# Substitutions in a nanobody against a fungal S7 domain protein

The target is a fungal protein containing a ribosomal protein S7 domain, a fold best known from the small ribosomal subunit.

Target sequence: MRDDPLLSQLVNTIMKDGKKMRAQRFVAEALLEVRARTHADPYATLCTVIEQCSPMLKLVSTRKGSKNVPVPFPLNERQRRRRAIKWIIQGANKRSERGFPKRLASEIIAVTHGQSIALENRMRLHKEALAARSNVQAGTSQGQSRRF

The binder is a nanobody of 125 residues, numbered sequentially along its chain.

Starting design: QVQLVETGGGLVQTGGSLRLSCKASGRTSKAVAMGWFRQAPGKERDFVAKIFVKVGLTTYADSVKGRFTISRDNASNMVYLLMNNLKPEDTAVYYCAAGVRPLDSYDEASDYDYWGQGTQVTVSS

Co-folded model of the target and the binder:
Amino acid sequence: MRDDPLLSQLVNTIMKDGKKMRAQRFVAEALLEVRARTHADPYATLCTVIEQCSPMLKLVSTRKGSKNVPVPFPLNERQRRRRAIKWIIQGANKRSERGFPKRLASEIIAVTHGQSIALENRMRLHKEALAARSNVQAGTSQGQSRRF
Amino acid sequence: QVQLVETGGGLVQTGGSLRLSCKASGRTSKAVAMGWFRQAPGKERDFVAKIFVKVGLTTYADSVKGRFTISRDNASNMVYLLMNNLKPEDTAVYYCAAGVRPLDSYDEASDYDYWGQGTQVTVSS
């Protein structure tokens, strides 16, 4: 897996109305802002931030008798990145900084401090998945997706 | 109350290795970043390496890049500095530091709120 897949996935998630070059500029500007503020390698920072926000699994509501129970399912690398990226962008969009690149940069830096909704979402999902581990054996009526 | 305790210093030959350890306790267990600095006689404390303890992101001074590795063990509240291929110019008192304020960069000594007492590293030729 090379730099291009991660950046491409981020750009595609940010892109609106097919404006890929504008999304690419936003990402480039955000990374320059990260470098200017932290004095660290911005690509290495981004890779670390995305990995730390990436969940290992999802929960799928699955029928068990008369009720629905959450069942954990593993995610592949692309699916893990997709969820992390969406959570990071959601956190950035709630920020007050002027301009999306600065909002994204500030959210990336917040993750390095351990202070982001993206990290909270991942922790909450994993806690819920741990509580739901026993439901894996009930998986004969599994959810709609079982990709791996 | 607030304690950073360094261990692992000593005398070593050029080309040798040492591993410094820093135990964080009390309020320093809430650090955003942990760093290592060094101070040669008559000089100010120079940045060596830092780690953002929540995510494991590391940064190094150019003079030590490729030779030194900072790492953490959050379960034990330990931070380590593995120093390989040591040179006489690495001779200094090495200090562990903890930054608890949310800053963008932790490159300057003034960015850190708590300090250990230091451990001597001497590299002989």

The target site has two parts. One runs from helical R37 and T38, through a loop holding H39 and A40, into a helix bearing T45, T48 and Q52. The other is a helix end, I109 to H113, followed by loop residues G114 and Q115.

All structures and outcomes here are computational predictions, and none has been confirmed by experiment. Each mutant is made from, and compared with, the best design so far.

## K54G/V55A/D104Y

What happens when two CDR2 side chains shrink and a CDR3 acid turns aromatic? With K54G/V55A/D104Y, predicted binding is greatly reduced, and no reliable pose emerges. Originally, K54 lies against the target's H113 and G114, V55 nestles among T48, Q52, V111 and T112, and D104 forms a salt bridge with R37. Lost packing and lost charge could both contribute.

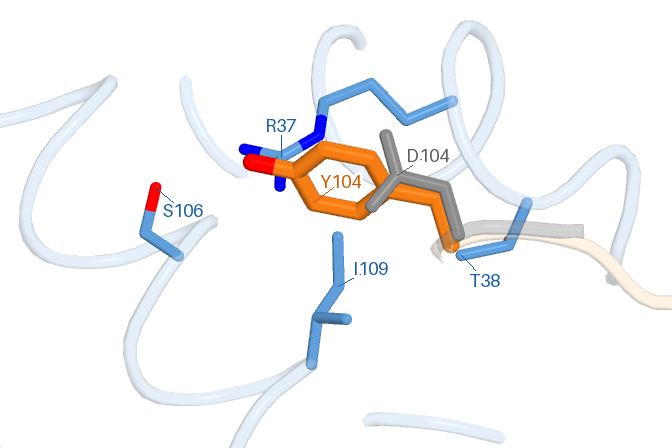
D104Y overlaid on the earlier pose near target R37 and T38, with the old side chain gray, the new one orange and target residues blue. The close-ups each come from a single predicted structure, whose polar contacts are dashed; the text follows the consensus of the predictions, so the two can differ.

## F52H

Can a smaller, more polar ring serve in CDR2? F52H is computed to be strongly unfavorable. The phenylalanine rests on the target's T112 and H113, while the histidine mutant cannot be placed with confidence, leaving the cause unclear.

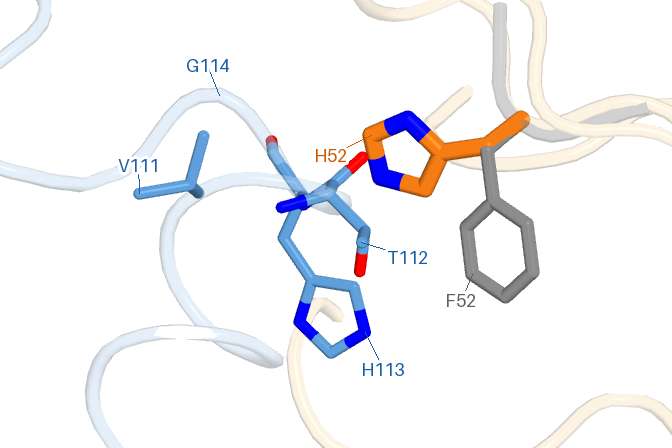
F52H overlaid on the earlier pose, beside target T112 and H113.

## L57I/T59L/D104E

How do two aliphatic replacements in CDR2 combine with a longer acid in CDR3? Predicted binding falls sharply for L57I/T59L/D104E, which has no dependable pose. L57 normally sits against the target's T45 and T48, and T59 only grazes A40. Glutamate keeps the charge that pairs with target R37, so its extra length or the CDR2 changes may be responsible.

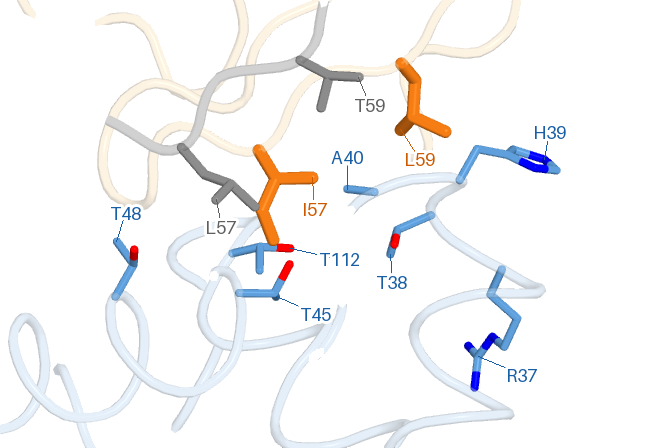
L57I and T59L with target A40, T45 and T48.

## F52R

What about a long, positive side chain in CDR2? F52R improves predicted binding and becomes the best design so far. Arginine gives up phenylalanine's contact with target H113, but stays against T112 and adds a hydrogen bond to it. Meanwhile, the binder's P102 settles onto H113. The new bond and the proline contact are both plausible sources of the gain.

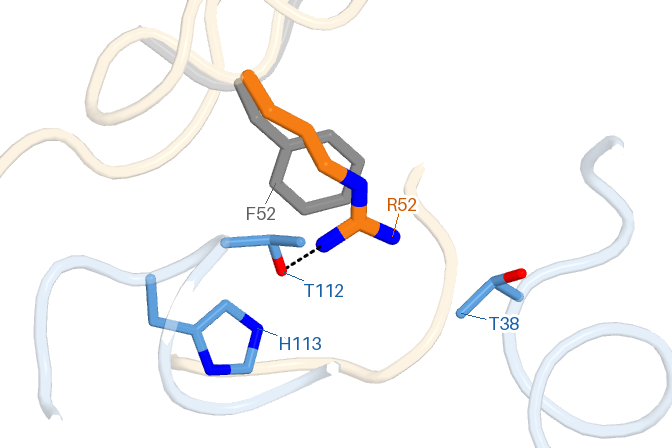
F52R with target T38, T112 and H113.

## K50Y/R52H/D107Y

How does histidine at 52 fare alongside new tyrosines in CDR2 and CDR3? K50Y/R52H/D107Y is computed to be favorable, and all three substitutions carry forward into the best design so far.

D107 made a hydrogen bond to target H39. Y107 instead lies against H39 and hydrogen-bonds to the backbone of T38 and H39, a natural fit for a ring tipped with a hydroxyl. H52 keeps the packing on target T112 but loses arginine's hydrogen bond. K50 merely brushed target T38, and Y50 makes no consistent contact.

No substitution can take sole credit. Since F52H alone fared poorly, histidine's suitability evidently depends on its surroundings.

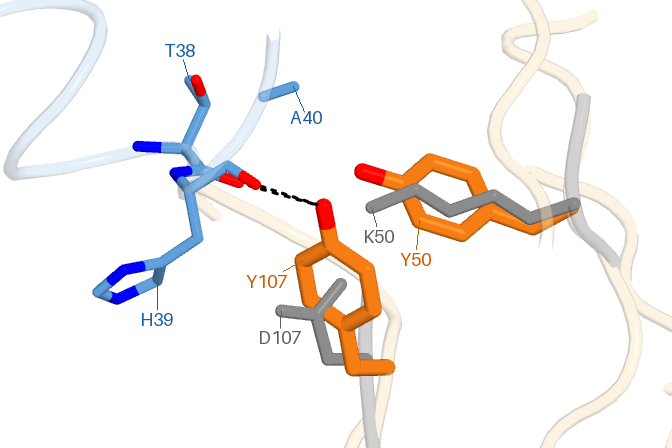
D107Y and K50Y near target T38, H39 and A40.

## K54S/D104Q/Y107N

Can neutral polar residues serve across CDR2 and CDR3? K54S/D104Q/Y107N greatly reduces predicted binding and leaves the pose uncertain. Serine lacks lysine's reach along target H113 and G114, glutamine cannot form a salt bridge with R37, and asparagine has no ring to lay on H39. Any of these could matter.

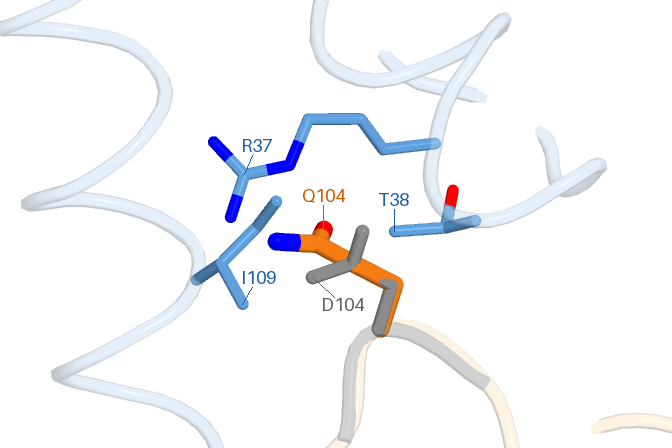
D104Q overlaid on the earlier pose, near target R37 and T38.

## V55A

What does trimming the CDR2 valine do by itself? V55A is computed to be highly unfavorable. Valine touches the target's T48, Q52, V111 and T112, whereas alanine retains only T112. The binder's P102 picks up target Q115, apparently without compensating. Valine's branched, nonpolar side chain seems to fill the space between the two parts of the site.

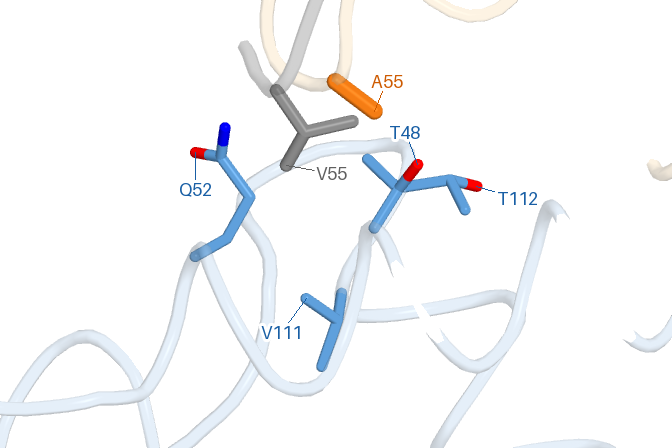
V55A among target T48, Q52, V111 and T112.

## H52G

Does CDR2 position 52 need a side chain? Predicted binding drops steeply with H52G. Histidine rests on target T112, but glycine has no lasting contact, even as the binder's P102 gains target Q115 and Y106 gains H113. Lost packing is a likely cause, perhaps along with a more flexible loop.

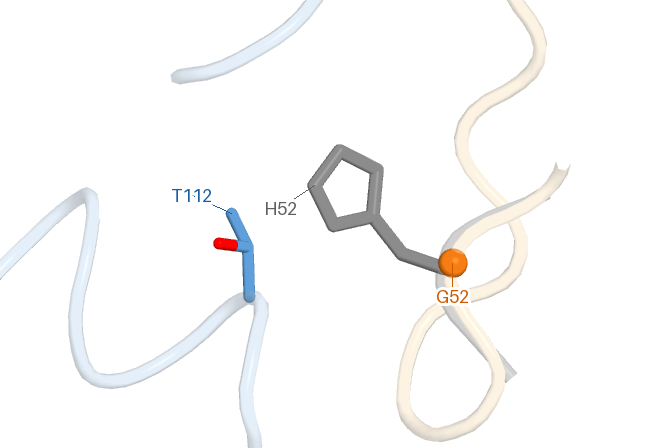
H52G beside target T112.

## Y107R

Can arginine stand in for this CDR3 tyrosine? Y107R reduces predicted binding. Arginine still hydrogen-bonds to the backbone of target H39, but loses both the bond to T38 and the packing on H39. Because nothing else is substituted, this supports a contribution from tyrosine's ring and hydroxyl.

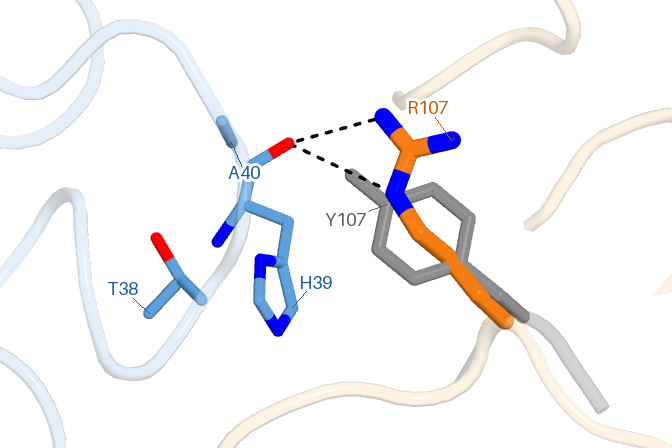
Y107R with target T38, H39 and A40.

## D104N

What if the CDR3 aspartate keeps its shape and loses its charge? D104N is computed to be strongly unfavorable, with no credible pose. Asparagine is almost the same size but cannot make a salt bridge with target R37, making this the clearest sign that the negative charge matters.

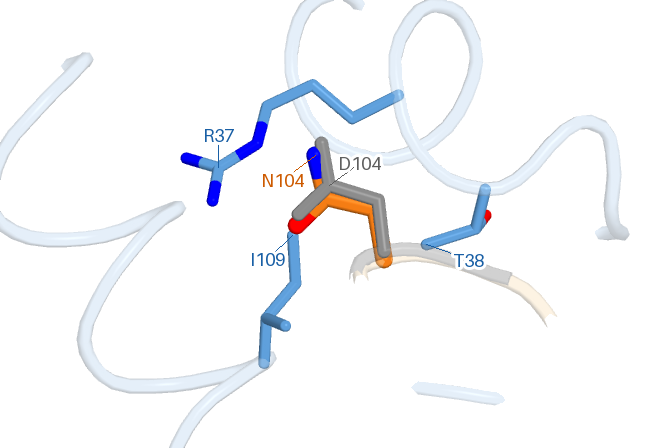
D104N overlaid on the earlier pose, near target R37, T38 and I109.

## L57Y/T59I/P102L

Is there room for larger side chains in CDR2 and CDR3? For L57Y/T59I/P102L, predicted binding is much reduced and the pose is unresolved. Tyrosine may crowd target T45 and T48, where leucine fitted, while replacing the rigid proline on H113 may reshape CDR3. T59 had only a glancing contact with target A40, but its replacement cannot be ruled out.

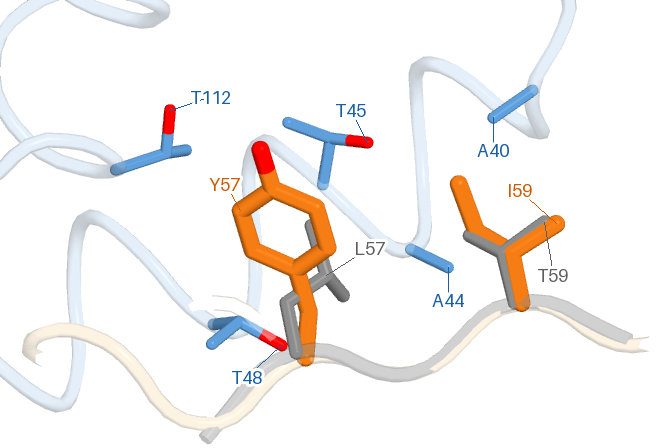
L57Y and T59I overlaid on the earlier pose, near target A40, T45 and T48.

## D104I/Y106Q/Y107F

What follows from changing three CDR3 residues together? D104I/Y106Q/Y107F brings a large loss in predicted binding and no trustworthy pose. Isoleucine offers target R37 no charge, and phenylalanine lacks a hydroxyl for the backbone of T38 and H39. The binder's Y106 only skimmed target H113. Losing the aspartate could be enough, given D104N.

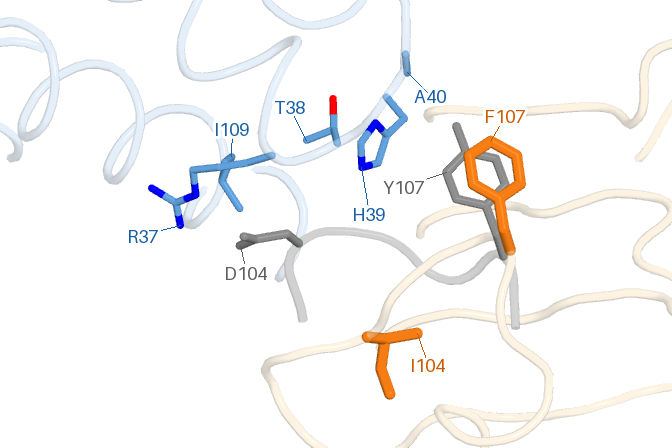
Y107F and D104I overlaid on the earlier pose, near target R37, T38 and H39.

## L57M/Y106S/Y107W

How does a flexible CDR2 residue combine with resized CDR3 side chains? L57M/Y106S/Y107W is computed to be very unfavorable and cannot be positioned reliably. Methionine changes the shape presented to target T45 and T48, serine removes a ring near H113, and tryptophan is bulkier and has no hydroxyl for the T38 and H39 backbone. Their effects cannot be separated.

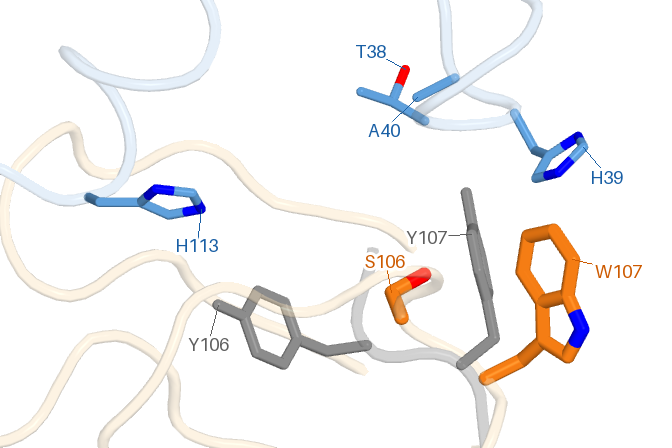
Y107W and Y106S overlaid on the earlier pose, near target T38, H39 and H113.

## K54R/L103H/D104G

What happens with arginine in CDR2 and a histidine–glycine pair in CDR3? Predicted binding is far weaker for K54R/L103H/D104G, with no convincing pose. Arginine preserves the charge beside target H113 and G114. L103 bonds to H113 through backbone, which histidine could in principle do too. Glycine removes the partner for target R37, the most obvious suspect.

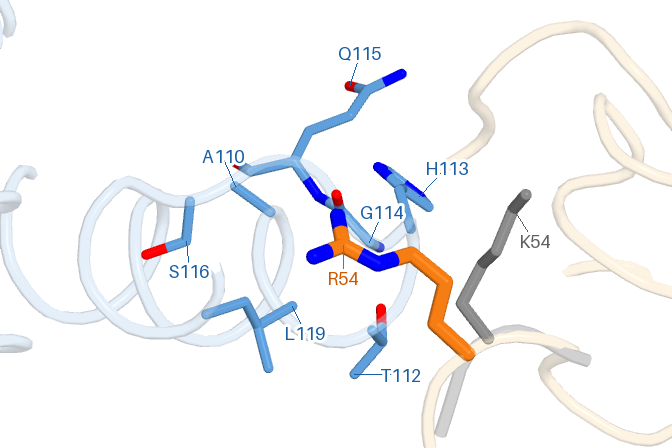
K54R overlaid on the earlier pose, near target H113, G114 and Q115.

## D104Q/S105T/Y107N

Can CDR3 take two amides and a threonine? D104Q/S105T/Y107N sharply reduces predicted binding, and its placement is uncertain. Threonine adds a methyl group where serine meets target T38. The amides again remove the charge facing R37 and the ring on H39, so this mutant says little about threonine itself.

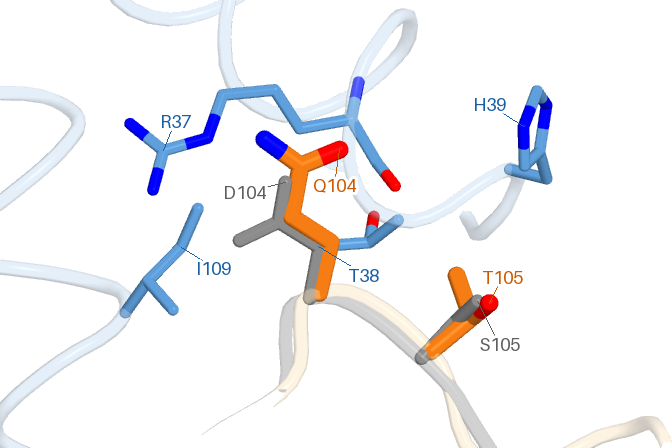
D104Q and S105T overlaid on the earlier pose, near target R37, T38 and H39.

## V55A/L103M/Y106F

Do two conservative CDR3 substitutions alter the effect of alanine in CDR2? V55A/L103M/Y106F is computed to be heavily unfavorable and yields no reliable pose. Methionine and phenylalanine make modest changes near target H113. V55A alone already lost packing on target T48, Q52 and V111, and these additions do not rescue it.

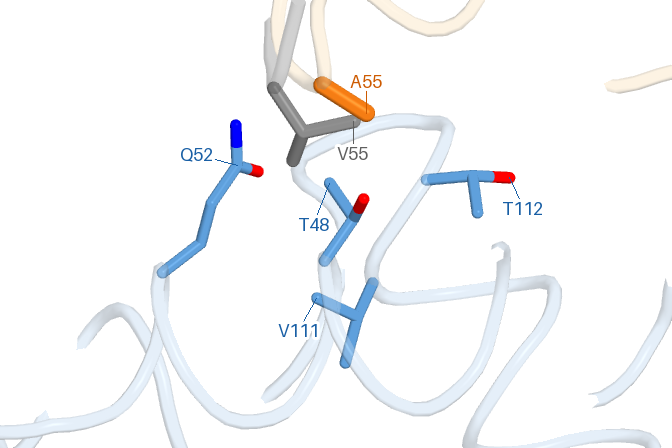
V55A with target T48, Q52, V111 and T112.

## V32N

Can CDR1 accept a polar residue in place of valine? With V32N, predicted binding is greatly reduced. Both side chains lie against target H113, so the contacts do not explain the loss. A nonpolar surface may suit that ring better, or valine may help shape the binder's loops.

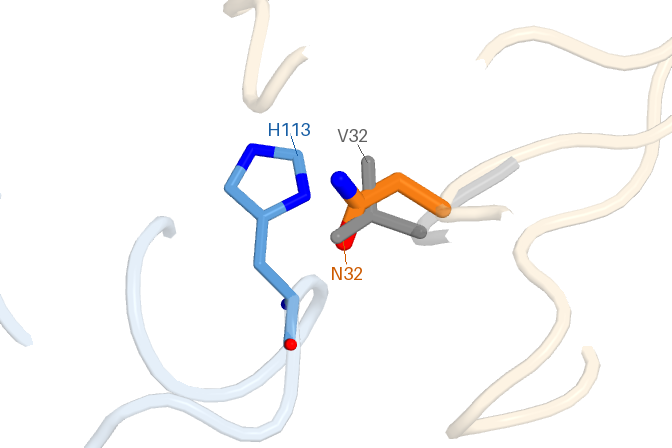
V32N beside target H113.

## K54R/L103D/S105T

What does a second CDR3 aspartate do alongside two conservative substitutions? K54R/L103D/S105T lowers predicted binding substantially, leaving no dependable pose. D104 remains, but L103D puts a charge at the position that makes a backbone hydrogen bond with target H113. Larger side chains at 54, beside target H113 and G114, and at 105, beside T38, could also interfere.

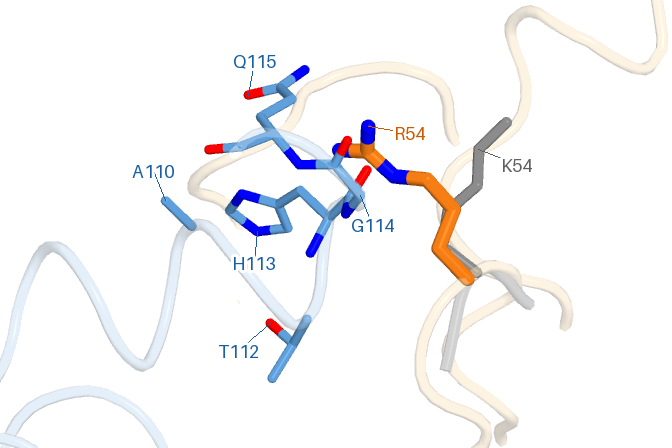
K54R overlaid on the earlier pose, near target H113, G114 and Q115.

## What this target wants from a binder

The best design overall carries K50Y/F52H/D107Y relative to the start. Its predicted binding is greatly improved, and its interface is modelled with confidence.

Final design: QVQLVETGGGLVQTGGSLRLSCKASGRTSKAVAMGWFRQAPGKERDFVAYIHVKVGLTTYADSVKGRFTISRDNASNMVYLLMNNLKPEDTAVYYCAAGVRPLDSYYEASDYDYWGQGTQVTVSS

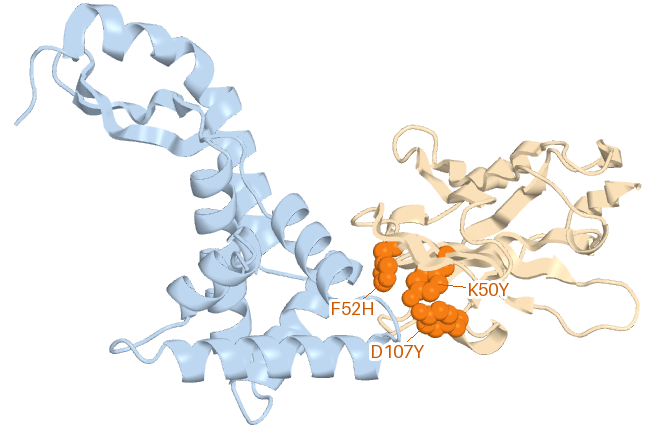
The final complex, with the target pale blue, the binder pale orange and side chains that differ from the start as orange spheres.

In CDR3, the predictions favor aspartate at 104, paired with target R37, and tyrosine at 107, lying on H39 and bonding to the T38 and H39 backbone. In CDR2, they favor valine at 55 to fill the space among target T48, Q52, V111 and T112. Position 52 needs a side chain against target T112: arginine serves in the starting background, and histidine does in the company of Y50 and Y107. In CDR1, nonpolar valine at 32 is preferred to asparagine against target H113.

The binder's K54, L57, P102, L103 and S105 complete the interface. They were changed only in combinations, all computed to be unfavorable, so keeping them is prudent although their individual requirements remain unknown.

The predictions argue against neutralizing 104, shrinking 55, stripping the side chain from 52, or putting asparagine at 32 or arginine at 107. They also favor judging a substitution in context, since histidine at 52 appears in both a much poorer mutant and the best design.